# Shaping a nanobody against a Catalimonadaceae response regulator

The landmark of this site is a tyrosine on one of the target's strands, whose backbone pairs with the CDR3 loop of the starting nanobody. The target is a response regulator from Catalimonadaceae, possibly just one domain of it. All structures and outcomes here are computed predictions, and none has been tested at the bench.

Target sequence: MHQVNILLVDDHQIIRDGIKLMLQSCDFINIAEEASNVTEALQVLERSSDIGMVISDISLPREDGFELLRAVKKNYDDVRFLFLSMYIEEQYALQAVEHGADGYLPKDVSVNALIGAIKTIREGDICYDKKISDLIIKAFINKNIRRYGIGESSRSLTKREKEILAQVIDGVSNANIAEKLDISVRTVENHRANILRKVGVKNTAELVRYTLQHDVLN

Starting nanobody: QVQLQESGGGLVQAGGSLRLSCAASGNTGGVQFMGWYRQAPGKERELVASISSDGGTAYADSVKGRFTISRDNAKNTVYLQMNSLKPEDTAVYYCAAPVILPTDGFIVIRRSNNYWGQGTQVTVSS

Co-folded model of the target and the binder:
Amino acid sequence: MHQVNILLVDDHQIIRDGIKLMLQSCDFINIAEEASNVTEALQVLERSSDIGMVISDISLPREDGFELLRAVKKNYDDVRFLFLSMYIEEQYALQAVEHGADGYLPKDVSVNALIGAIKTIREGDICYDKKISDLIIKAFINKNIRRYGIGESSRSLTKREKEILAQVIDGVSNANIAEKLDISVRTVENHRANILRKVGVKNTAELVRYTLQHDVLN
Amino acid sequence: QVQLQESGGGLVQAGGSLRLSCAASGNTGGVQFMGWYRQAPGKERELVASISSDGGTAYADSVKGRFTISRDNAKNTVYLQMNSLKPEDTAVYYCAAPVILPTDGFIVIRRSNNYWGQGTQVTVSS
């Protein structure tokens, strides 16, 4: 199972501590960093290449969580983003979908549901609260239509995934890829698994063959 | 797994009508939203009409007033009644549904793909 390093963003330390306690028994989850505002969160992302997911409150000091979402998706397009919010509101849910959030859940979600959502999002899927499901489904359909429905944006390789794929094609080991890109070997493994899933192949040999037949690197 | 099968396409003269059907089979317990899409030669695939499980509908501006989407929840079937057909309606028509998995506490929407039918050709002659 691929491990996920999480940046946890909320301006209340007691909330962050509570979430860490809820998740501490889960082997594939690592709360690697914390932040209390957008500025701190972006500083963490700048210095910590291994963050795979941001879990953030919507209400943050001086700026809101949508400012953070937009910055993460612009500058760290391989990082997953989950909102945890005191309230589930339709206008926030629509904004989350529009700006590419991978999930939007209430803070009172159960431990098992939160763990399940993190696992699902890590694997590339979307998690939204049941109460707004019809609204979210419609918003996702409309967004995907603007992006040519077939070949959804989730199948596109990120900039980092293209960098890694280029090294994989050249036969470079995970350890050497990690060193060259200044990231952990585990982060390389996670990117390779995402590449396999996005391309729809089972292993590296199939991936190399596919890449030689198709221009996925541009 | 959900399988979608379109039917009802064909050749029709301008001003005519066709009714498309899309039958859903397999594990359909989570299908809450279905849509009709079309792709004309050399053009992008576009949403034509959509319908939710509670009957809410939406239409592309180009077909409003001419096309009607409906559903039969008991048969897991969605229909597209196309009236006053024009040559520019010529396209392959696809039925689609998002991949949605129910869980305790939240829904999962698969980012990778919708379920898609194979398509049915509609040709409107002048």

Numbering runs sequentially along each chain rather than by an antibody scheme, which makes that tyrosine target Y128. Every replacement is in the binder and is made on the running best, initially the starting nanobody.

## 1. T103→S/D104→H/N114→D

Scoring T103→S/D104→H/N114→D suggests poorer predicted binding. In the starting CDR3, T103 hydrogen-bonds through its backbone to target K130, D104 grazes target A113 and K130, and N114 has no consistent partner. The variant cannot be placed reliably on the target. Removing an acid near a lysine may cost some attraction, but such sparse contacts explain little. The starting design stays.

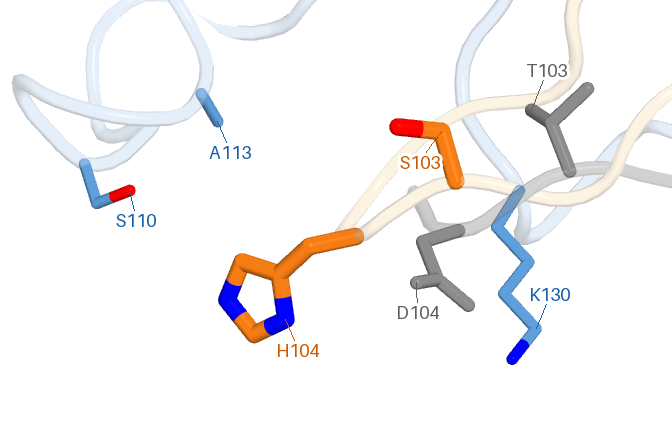
D104→H and T103→S near target S110, A113 and K130, with old side chains gray, new ones orange and target residues blue. These views use one predicted model apiece and draw its polar contacts as dashes; the description keeps to bonds found in a majority of the models.

## 2. F33→I/T103→P

When F33→I/T103→P is introduced, predicted binding improves greatly. In CDR1, F33 lies against target helix residues I137, K138 and I141. I33 keeps both isoleucines and trades K138 for target F140. In CDR3, P103 gives up the backbone bond to target K130.

The pose shifts, bringing binder S52 and A58 against target I141 and binder P98 against target F140, while binder I100 leaves target I137. The smaller side chain at 33 may let the helix settle closer, and proline may stiffen the loop, but their effects cannot be separated. Both replacements are carried forward.

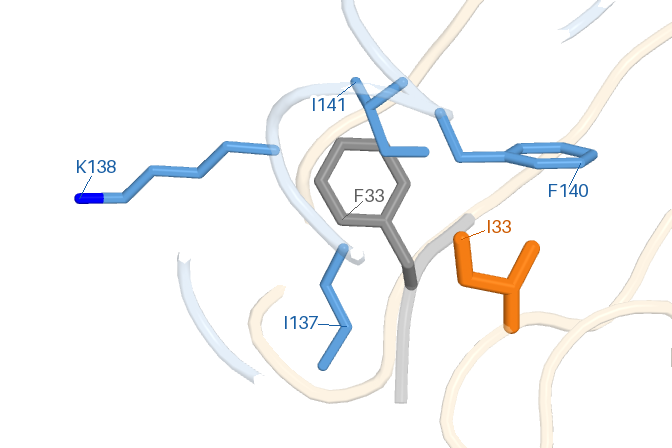
F33→I beside target I137, K138, F140 and I141.

## 3. G56→T/P102→Y/I109→L

Adding G56→T/P102→Y/I109→L is expected to make binding much weaker. In CDR3, L109 keeps the backbone pairing with target I126, but its side chain moves from target I126 and I136 to F140. Binder Y102 gains contact with target K130, and T56 in CDR2 stays peripheral.

As the pose shifts, binder V99 loses target F140, binder I107 loses target I136, and binder S112 loses its bond to target D125. The loop appears less well seated, and the running best stands.

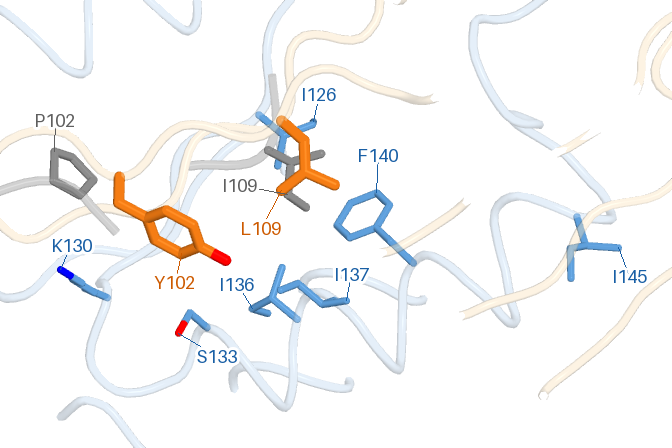
I109→L and P102→Y with target I126, K130, I136 and F140.

## 4. V108→I/I109→L

The prediction for V108→I/I109→L points to far poorer binding. Binder I108 rests on target T120 and D125, which valine only brushed, and L109 contacts target I126, Y128 and F140. The pose moves, however, and binder S112 and N113 both lose their hydrogen bonds to target D125.

Both trials with leucine at 109 disturb this end of CDR3. Isoleucine's β-branching, which favors an extended backbone, may matter here, though neither trial isolates it. Neither replacement is kept.

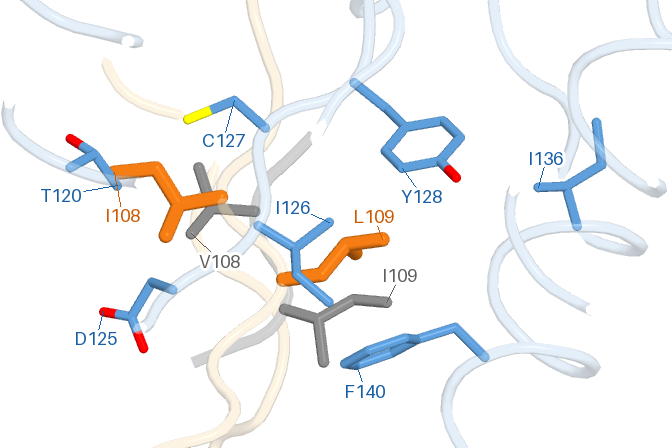
I109→L and V108→I with target T120, D125, I126, Y128 and F140.

## 5. L101→P/G105→L/I107→M

With L101→P/G105→L/I107→M in the running best, modelled binding declines sharply. Before the change, binder L101 leans on target K130, G105 pairs with that lysine's backbone, and I107 pairs with target Y128 while nestling among Y128, S133, I136 and I137.

No dependable pose emerges afterward. Adding a proline and removing a glycine could distort CDR3, and flexible methionine may fill the pocket less snugly. The variant is dropped.

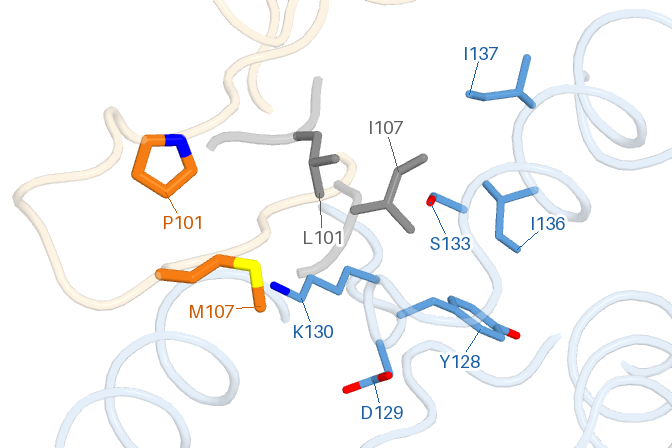
I107→M and L101→P laid onto the earlier design's pose, near target Y128, K130, I136 and I137.

## 6. F106→L/V108→I/N113→F

Adding F106→L/V108→I/N113→F is predicted to weaken binding. The ring of binder F106 spans target L105, V109, A113, A117, C127 and Y128, whereas leucine reaches only L105 and C127. Binder F113 cannot make asparagine's side-chain hydrogen bonds, and the link to target D125 goes. Binder I108 gains target T120, but that apparently does not offset the lost coverage and polar contact. The running best is unchanged.

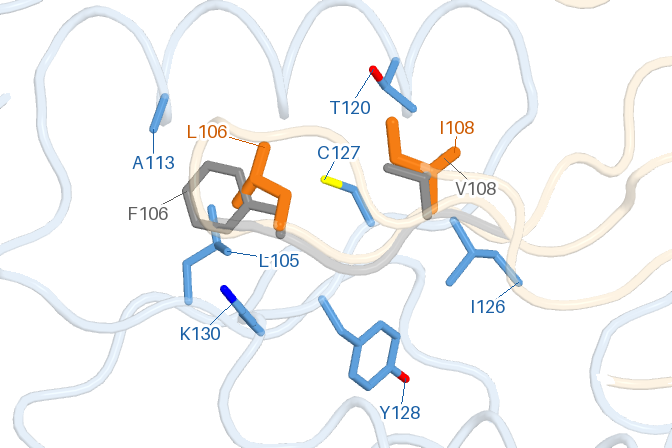
F106→L and V108→I with target L105, A113, T120 and C127.

## 7. I33→M/I107→V

Scoring I33→M/I107→V suggests a large loss of predicted binding. Binder V107 still pairs with target Y128 but, being a carbon shorter, no longer reaches target I136. Binder M33 holds target F140 and I141 and lets go of I137, while binder S52 and A58 come off target I141. Thinner hydrophobic packing along the helix is a plausible cause, and either replacement could contribute. Both are discarded.

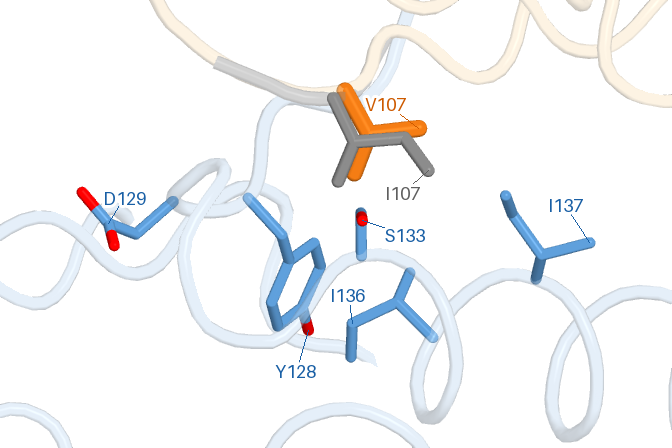
I107→V among target Y128, S133, I136 and I137.

## 8. P98→L/L101→Y/F106→A

When P98→L/L101→Y/F106→A is introduced, computed binding falls steeply, and the nanobody's placement becomes uncertain. Alanine removes the ring covering the target patch around L105, A117 and C127. The other replacements enlarge CDR3 residues that already touch the target, P98 at F140 and L101 at K130. An uncovered hydrophobic patch would fit trial 6, although crowding could also play a part. Nothing is carried forward.

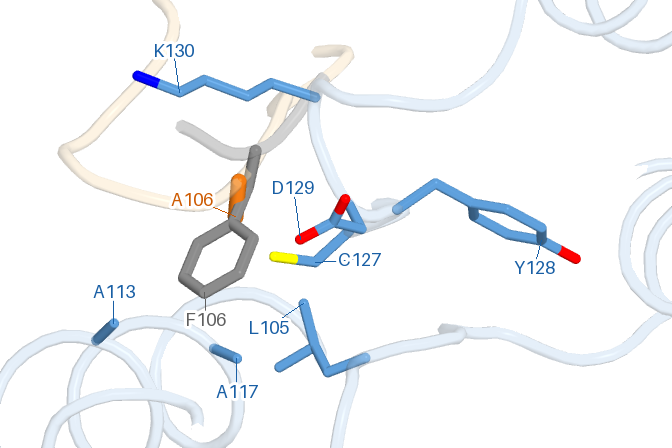
F106→A over target L105, A113, A117 and C127.

## 9. Y59→Q/P98→V/R110→K

Adding Y59→Q/P98→V/R110→K is expected to weaken binding greatly. In the running best, CDR2 residue Y59 bonds through its backbone to target K143, P98 sits against target F140, and R110 only skims target D125. The variant yields no trustworthy pose, and those contacts hardly account for so large a loss. Proline may help set the path of CDR3 at its base. The running best stays.

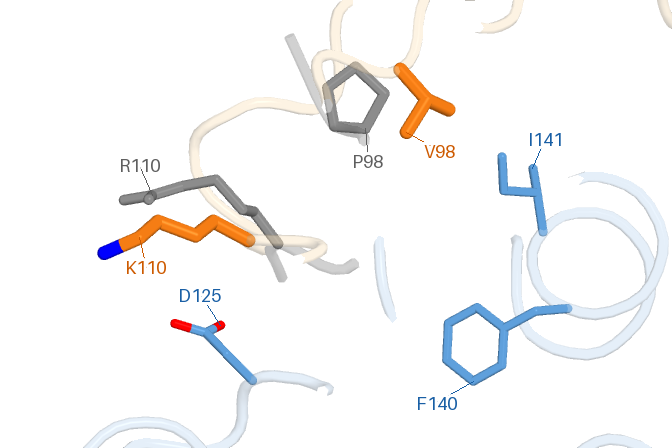
P98→V and R110→K with target D125, F140 and I141.

## 10. S52→E/I109→R/N114→L

The calculation for S52→E/I109→R/N114→L indicates much poorer predicted binding. Binder S52 in CDR2 touches target I141, I109 lies against target I126 and I136, and N114 is only marginally near target I150. The new contacts cannot be read with confidence, but glutamate and arginine would both bring charge against isoleucines, which offer nothing in return for lost hydration. The variant is set aside.

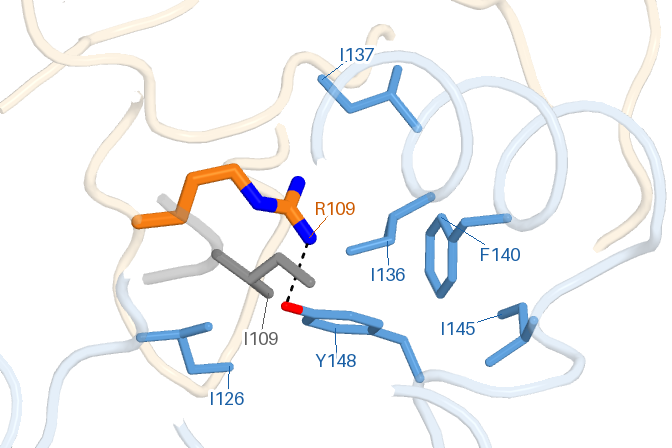
I109→R near target I126, I136, F140 and Y148.

## 11. Q32→W/P98→Y/R111→Y

Once Q32→W/P98→Y/R111→Y enters the running best, predicted binding drops heavily. Binder R111 forms a salt bridge with target D102, hydrogen-bonds to the backbones of target G124 and Y148, and lies along target I126 and Y148. Tyrosine cannot reproduce that charged network. Large rings may also crowd the helix, where binder Q32 meets target I137 and P98 meets target F140. With no reliable pose, both explanations remain inferences. None of these replacements is kept.

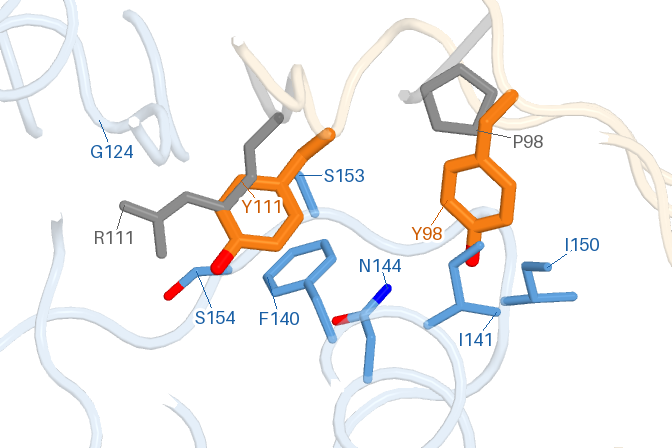
R111→Y and P98→Y with target G124, F140, I141 and I150.

## 12. G56→V/T57→E/I107→R

Adding G56→V/T57→E/I107→R is predicted to make binding far weaker. Binder G56 and T57 in CDR2 make only glancing contact with target I141, while I107 occupies the largely nonpolar pocket between target Y128 and the helix. A long, charged arginine there is the likeliest problem, though the variant has no settled pose to support this. The running best holds.

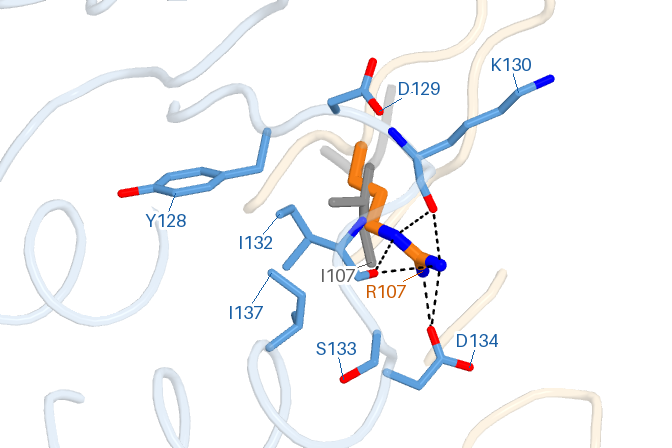
I107→R near target Y128, S133, D134 and I137.

## 13. I100→D/I107→L/S112→N

Scoring I100→D/I107→L/S112→N suggests better predicted binding. Binder L107 preserves the backbone pairing with target Y128 and the packing against Y128, S133, I136 and I137. Binder N112 keeps serine's backbone bond to target D125, adds a hydrogen bond to the backbone of target E123, and touches target G124. Nearby, binder R111 also packs against G124, and binder I109 exchanges target I136 for Y128.

Position 100 has no stable contact before or after, so aspartate may simply suit an exposed spot. The richer polar network is an appealing explanation, but no replacement is tested alone. All three join the running best.

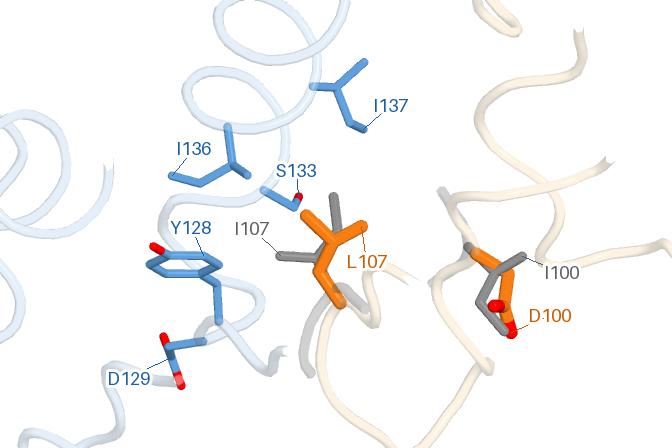
I107→L and I100→D with target Y128, S133, I136 and I137.

## 14. S50→R/R111→P

When S50→R/R111→P is introduced, modelled binding declines. Binder P111 touches target D125 and I126 but loses the salt bridge to target D102, the hydrogen bonds to G124 and D125, and the packing on Y148. In CDR2, R50 now reaches target F140 and bonds to its backbone, and binder R110 gains a salt bridge with target D125. These gains may soften the loss, but the variant is not kept.

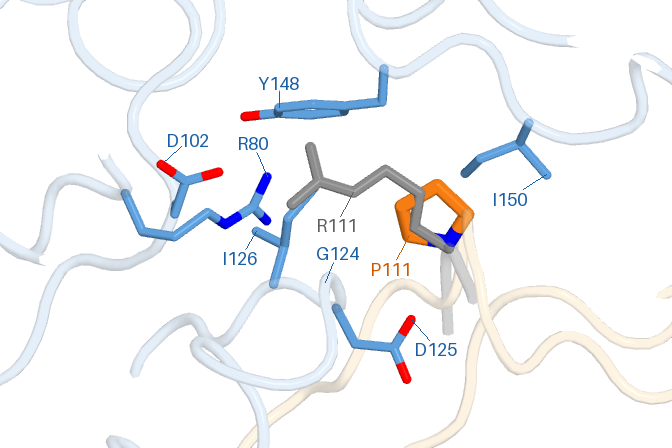
R111→P with target R80, D102, G124, D125, I126 and Y148.

## 15. L107→T/N112→R

Adding L107→T/N112→R is expected to make binding much weaker, and no convincing pose results. Threonine is shorter and more polar than leucine, so it probably underfills the pocket by target Y128, I136 and I137. Arginine may be too long to repeat asparagine's bond to the backbone of target E123. Both replacements are dropped.

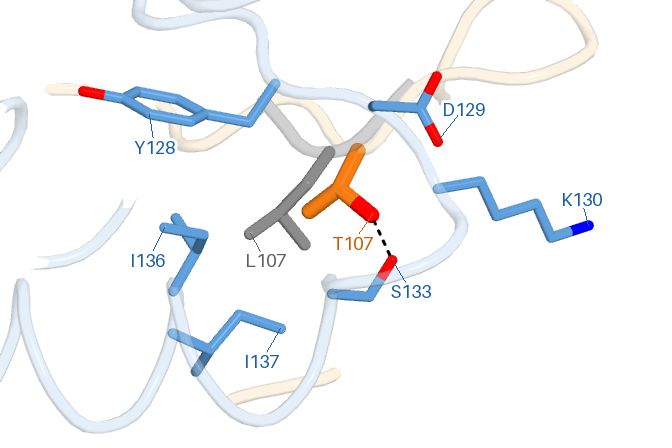
L107→T among target Y128, S133, I136 and I137.

## What this target wants from a binder

The best design overall comes from trial 13 and carries F33→I/I100→D/T103→P/I107→L/S112→N. Its predicted binding is far better than that of the start, and its interface is modelled with confidence.

Final nanobody: QVQLQESGGGLVQAGGSLRLSCAASGNTGGVQIMGWYRQAPGKERELVASISSDGGTAYADSVKGRFTISRDNAKNTVYLQMNSLKPEDTAVYYCAAPVDLPPDGFLVIRRNNNYWGQGTQVTVSS

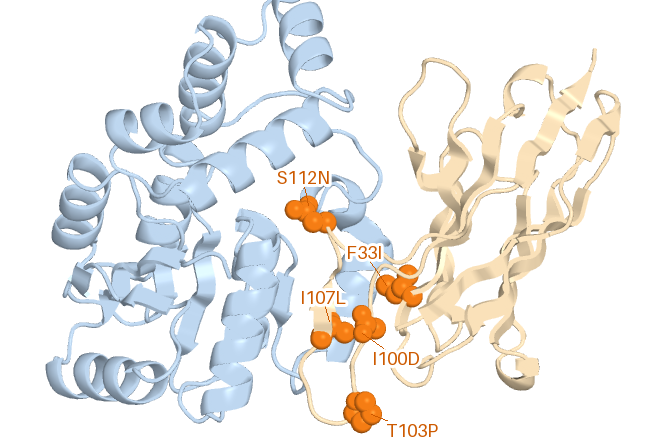
The whole final complex, with the target pale blue, the binder pale orange and side chains that differ from the start as orange spheres.

The predictions favor a CDR3 that runs alongside the target strand, pairing the backbone of binder 107 with target Y128 and of binder 109 with target I126. Since replacements always come in groups, the side-chain preferences are inferred. They point to phenylalanine at 106 over target L105, A117 and C127, leucine or isoleucine at 107, and isoleucine at 109.

Against the target helix bearing I137, F140 and I141, the favored binder has compact nonpolar residues, I33 and P98. At the polar end of the site, it uses R111 to reach target D102, and N112 and N113 to hydrogen-bond with target E123 and D125.

The predictions argue against charge at binder 107 or 109, short side chains or methionine at 107, and even the conservative leucine at 109. They also disfavor shrinking F106, replacing P98, or giving up the salt bridge of R111.